Reshaping a nanobody against a Pseudomonas DUF7831 protein

Our target is a DUF7831 domain-containing protein from Pseudomonas, possibly just one domain of it: MKVRFEERFTIKLVQSRPNEIFVFGDNLRRKGKKIGQAIIRPMPNAFGVPTKREPARYDAAYFSDQDDEIKAVEQALRDLYKLSRKYTLVFPLGGLGTGLAEMEKRSPKAWRRMNQILEEHFGVINGVVSRAAEPSLQP

Our starting binder is this nanobody: QLQLVESGGGLVQAGGSMRLSCAASRNIGLPLVGWHRQAPGKQRELVAKIIDGITIYADSVKGRFTISRDNTKNTVYLQMNSLKVEDTAVYYCAAIDLAAKKLYWGQGTQVTVSS

In silico complex, binder last:
């Protein structure tokens, strides 16, 4: 499994790498303005992991450790793991669920579960460079 | 050069069904394809996509819409059931040609759902 990180997602970046799957934080509605990581949502090689319920700022739009929210995260990561067999996965350097989604604050159980799966199955420490990627620290 | 041509749109009553087609001009073995829509005054939004056999649906259409593809016809379909007035939009297909490293969009097909 190959994993890479990018500091900033842009449409041009994603277009230039059609053989890679770019992973972004999304909402359960799979819609909303093209801001933050979600700017790439229109791309066929973009894969959304749900980190919010809706693309809005009122309290009900956020995850709040509901069972369906946790199951949605788990299902998305299960699907992403299947993709990792064929495609390099590109994660945002700032992490999933860390920005507008406020997952750590608002949905700490879902947050911990997501990070556990990312670490154990993808070798990804959410919001930091993977240890598998660290061989490039020299040269 | 690839072209994507949508067809099957039109006028339909609420509660009705409609199937959209998106034909590719060449066989490109499409693991990465999708349908999007844009209602007047709104941004284009995802409806459904296939990522290498994994299907993803917008929540507003889950259970009512089905994306599929027929690789022998180089065609992607969107079956739309239990249509609502809120589904009124121009529907676009998109696909990545992995060999050419390019994303293509169709021209769109209008779907109008009347009450």

The site centres on the target loop from P42 to N45. Around it lie the target's P18 and N19, a basic stretch from R29 to K31, the strand residue F47, and a helix carrying D79, L83 and K86, followed by Y87. Numbering runs sequentially along each chain, without an antibody scheme. Every structure and every change in binding here comes from a prediction model, and nothing is measured in the lab. Each trial is made on the running best and compared with it.

We begin in the binder's CDR1 with L32→V, where leucine rests against the target's P44 and N45. The swap is predicted to be tolerated, with no real change, so the starting design stays. Valine reaches only P44, which suggests that leucine's contact with N45 adds little.

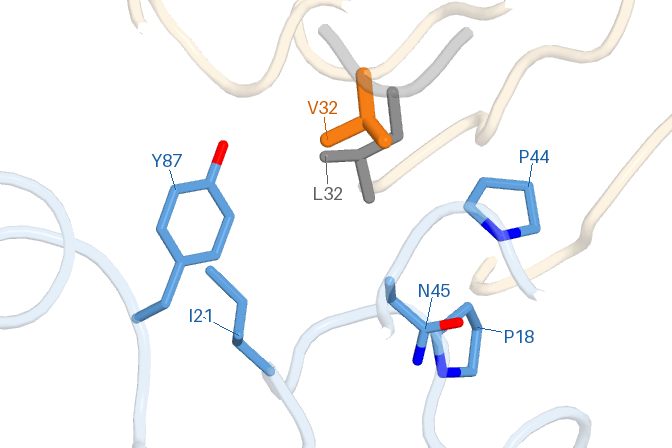
L32→V near target P44, N45 and Y87, with the old side chain gray, the new one orange and target residues blue. Here and below, any dashes link polar atoms that lie close in one sampled model; the text follows the consensus of the predictions, so the two can differ.

Next is L32→M/G53→D, changing that same leucine and a CDR2 glycine with no steady target contact. The pair is predicted to be advantageous and becomes the running best. Methionine touches target N45 and Y87, while binder D53 finds no lasting partner. Elsewhere, the binder's E45 gains a salt bridge to target K31. We cannot say which swap deserves the credit.

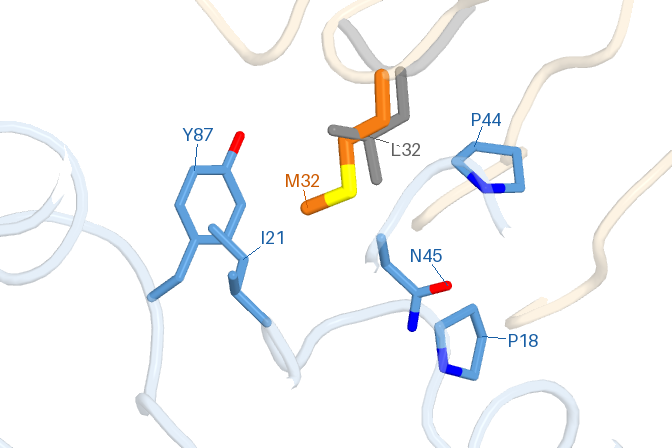
L32→M beside target P44, N45 and Y87.

Now consider D52→N in CDR2. The aspartate forms a salt bridge with target K86, and lies against target Y87 while hydrogen bonding to it. This is predicted to be damaging, and aspartate stays. Asparagine keeps the Y87 interactions, but the bridge to K86 goes, as does the one from binder E45 to target K31. Since the side chains are so alike in shape, the missing charge is the likely cause.

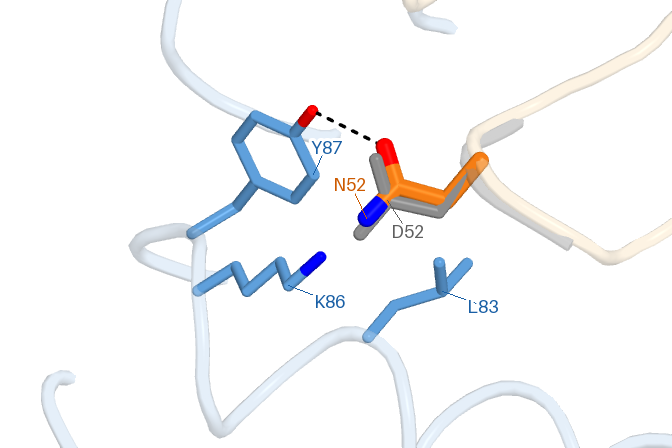
D52→N beside target L83, K86 and Y87.

M32→Q/D52→Y replaces both the methionine that meets target N45 and Y87 and the aspartate paired with target K86. The combination is predicted to be strongly damaging and is dropped. The nanobody cannot be placed reliably on the target, leaving no contacts to interpret.

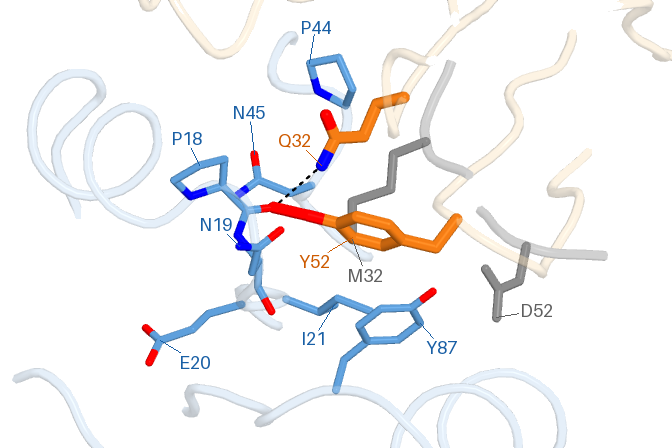
M32→Q/D52→Y with target P18, P44, N45 and Y87.

What about D52→Y alone, changing only the residue that engages target K86 and Y87? It too is predicted to be strongly damaging, again without a trustworthy binding arrangement. Tyrosine here is enough to cause a large loss, so the previous trial tells us little about glutamine at binder position 32.

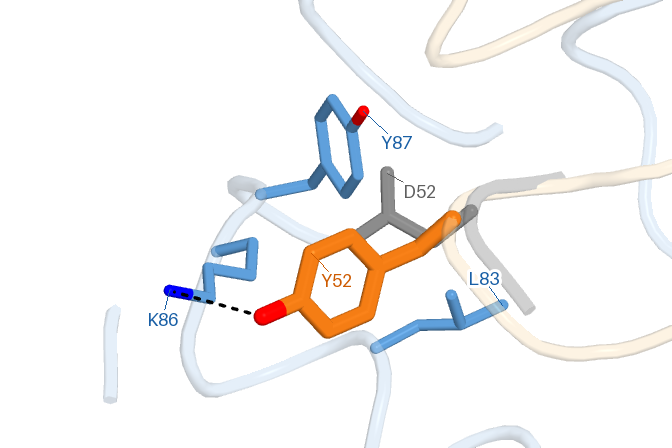
D52→Y near target L83, K86 and Y87.

Back in CDR1, V33→A trims a valine that has no consistent contact with the target. This swap is predicted to be strongly advantageous, and we carry it forward. Alanine only grazes target P44, but the binder's K49 now leans on P44 and adds a hydrogen bond to the backbone of target R41. Removing bulk plausibly lets the central target loop settle closer to that lysine.

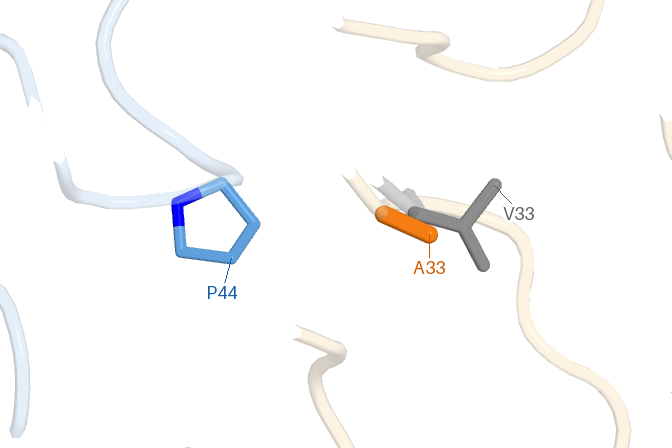
V33→A next to target P44.

I54→F/K101→M changes a CDR2 isoleucine lying along target D79, K82 and L83, and a CDR3 lysine against target P18. Together they are predicted to be damaging, and neither is kept. Phenylalanine has the same neighbours, and methionine adds target N19. Binder D52 and D59 also gain contacts, while binder L98 loses target P18. These shifts do not clearly explain the loss or single out either swap.

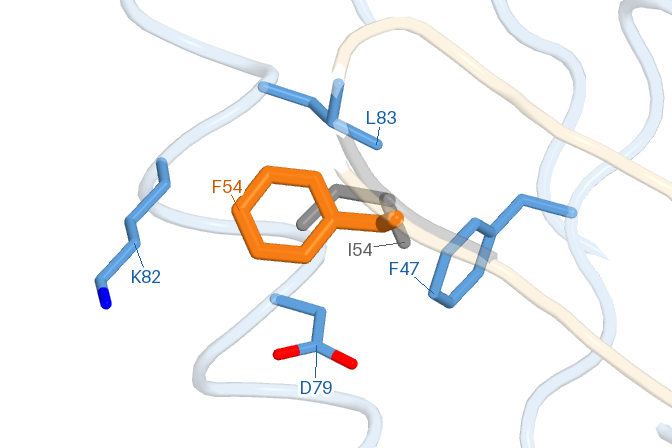
I54→F among target F47, D79, K82 and L83.

D52→Y returns, now with alanine at binder position 33. The aspartate still has its salt bridge to target K86 and hydrogen bond to target Y87. Once more the swap is predicted to be strongly damaging. This time we can see tyrosine merely resting against K86, with both polar interactions gone. A bulky neutral ring apparently cannot stand in for the carboxylate.

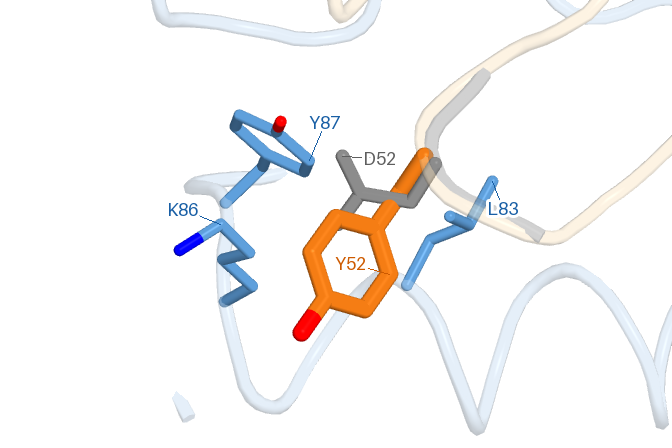
D52→Y alongside target L83, K86 and Y87.

In CDR3, L98→I alters a leucine touching target P18 and N19. It is predicted to be tolerated, without gain, and the running best is unchanged. Isoleucine holds P18 and lets go of N19, so that contact seems dispensable.

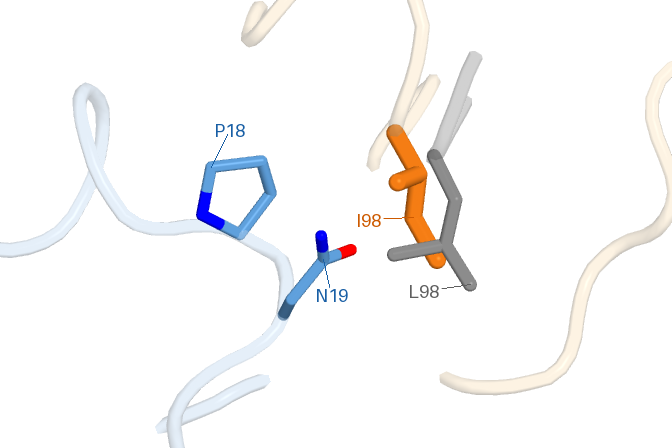
L98→I beside target P18 and N19.

With M32→Y, a ring replaces the methionine that now spans target P44, N45 and Y87. The change is predicted to be strongly damaging and is discarded. Yet tyrosine keeps those partners and also reaches target P18, hydrogen bonding to its backbone. The contacts alone do not explain this, though a rigid ring may crowd the interface.

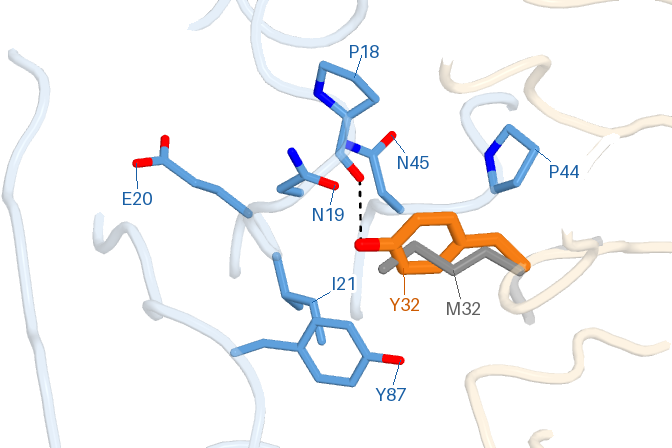
M32→Y among target P18, P44, N45 and Y87.

A94→V/K101→Y changes an alanine that just brushes target P44 and the lysine against target P18. This CDR3 pair is predicted to be tolerated, about level with the running best, and is not adopted. Valine meets P44 more fully, tyrosine keeps P18 and hydrogen bonds to target N19, and binder D59 gains a backbone hydrogen bond with target R29. Either these additions are worth little or some cost offsets them.

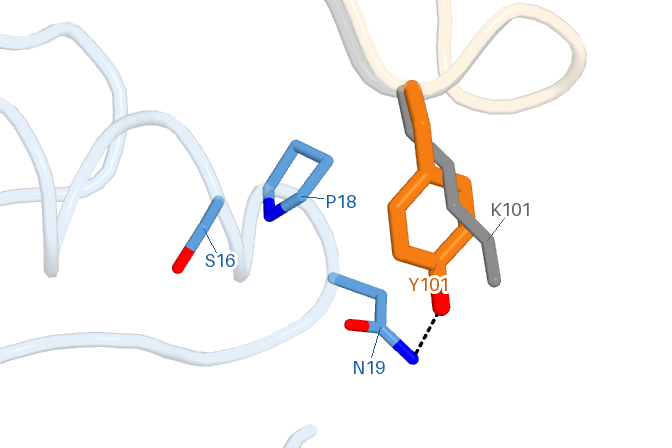
K101→Y near target S16, P18 and N19.

Then comes I56→W, at a CDR2 isoleucine nestled against target R30 and F47. It is predicted to be strongly damaging, so isoleucine stays. Tryptophan keeps both partners and reaches target G48, but binder E45 loses its salt bridge to target K31, and binder L98 leaves target P18. The large ring may push the whole nanobody out of position.

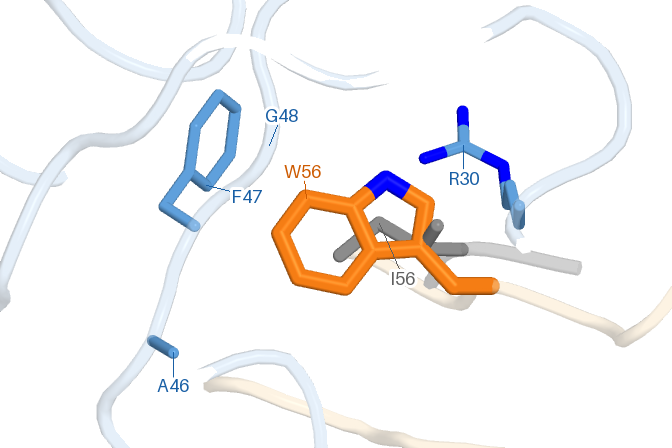
I56→W with target R30, A46, F47 and G48.

D52→F puts phenylalanine in place of the aspartate bonded to target K86 and Y87. This is predicted to be strongly damaging and is set aside. Only a simple contact with K86 survives. Every replacement tried here removes the negative charge, and the aromatic ones probably fare worse than asparagine because they also give up Y87.

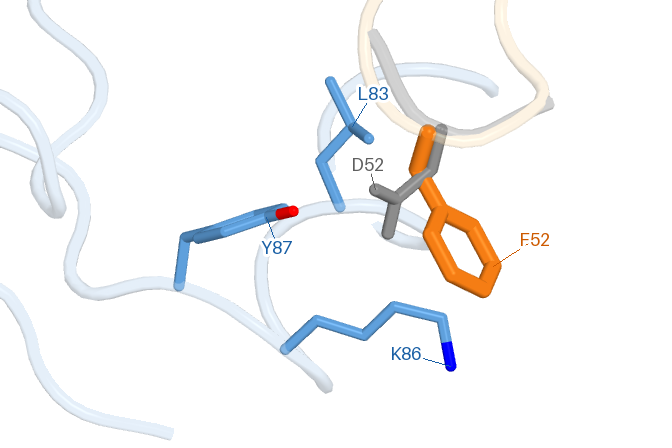
D52→F beside target L83, K86 and Y87.

M32→G removes the side chain lying across target P44, N45 and Y87. The swap is predicted to be advantageous and joins the running best. Glycine hardly reaches P44, and binder I96 loses N45, but binder P31 now meets Y87 and binder I51 settles against target I21 and F47. The freed space or added flexibility probably helps these neighbours fit. Size cannot be the whole story, since valine brought no gain in the starting design.

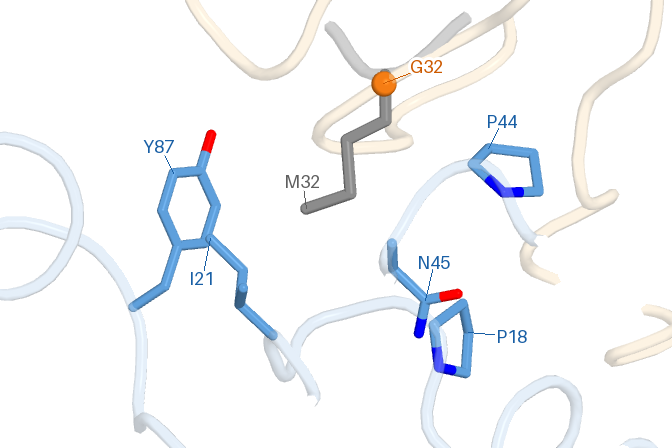
M32→G near target I21, P44, N45 and Y87.

On this background we revisit L98→I, with leucine now touching only target P18. Again it is predicted to be tolerated, with no improvement to carry forward. Isoleucine keeps P18, suggesting that either side chain can cover the proline. Contacts shift elsewhere, including a lost salt bridge from binder D59 to target R29, with little net effect.

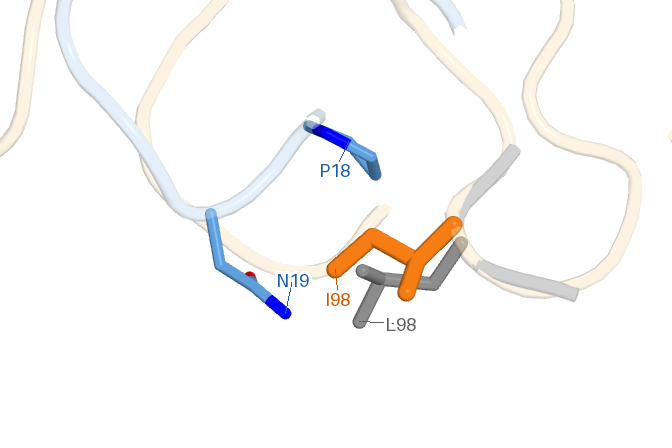
L98→I with target P18 and N19.

L103→N changes a CDR3 leucine that covers target M43 and P44 while its backbone hydrogen bonds to target Q15. It is predicted to be damaging, and leucine stays. Asparagine bonds to Q15 and touches M43, but loses P44. Binder K49 also loses P44, and binder I96 loses Q15. A polar amide is probably a poorer cover for this nonpolar patch.

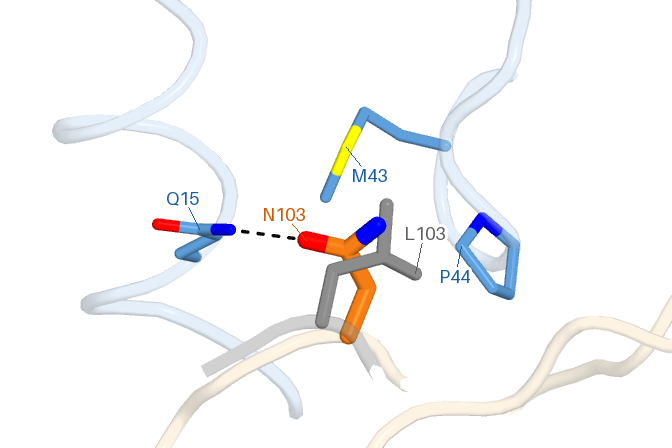
L103→N beside target Q15, M43 and P44.

The overall best design carries L32→G/V33→A/G53→D, a combination predicted to be strongly advantageous over the start, with a confidently modelled interface. Here is its sequence: QLQLVESGGGLVQAGGSMRLSCAASRNIGLPGAGWHRQAPGKQRELVAKIIDDITIYADSVKGRFTISRDNTKNTVYLQMNSLKVEDTAVYYCAAIDLAAKKLYWGQGTQVTVSS

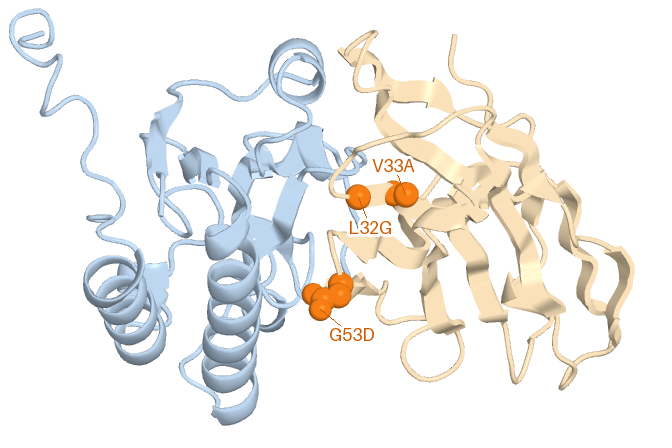
The whole final complex, with the target pale blue, the binder pale orange and side chains that differ from the start as orange spheres.

So what does this target want? The predictions favor a close fit around its central loop, with binder K49 hydrogen bonding to the backbone of target R41, M43 and A46, binder H36 against target P42, and the nonpolar binder residues I96 and L103 covering target M43 and P44. They favor glycine at binder position 32 and alanine at 33, apparently because these let neighbours engage. Beside this, the binder's isoleucines 51, 54 and 56 cover the surface around target I21, F47 and L83.

At the edges, the modelled interface pairs binder acids with target bases. The best supported is D52 with K86, while E45 with K31 and D59 with R29 are never tested directly. Binder position 98 accepts leucine or isoleucine, and the contribution of binder D53 remains unknown. In the binder, the predictions argue against losing the charge at 52, putting asparagine at 103, or placing large rings at 32, 52 or 56, even where a ring adds contacts.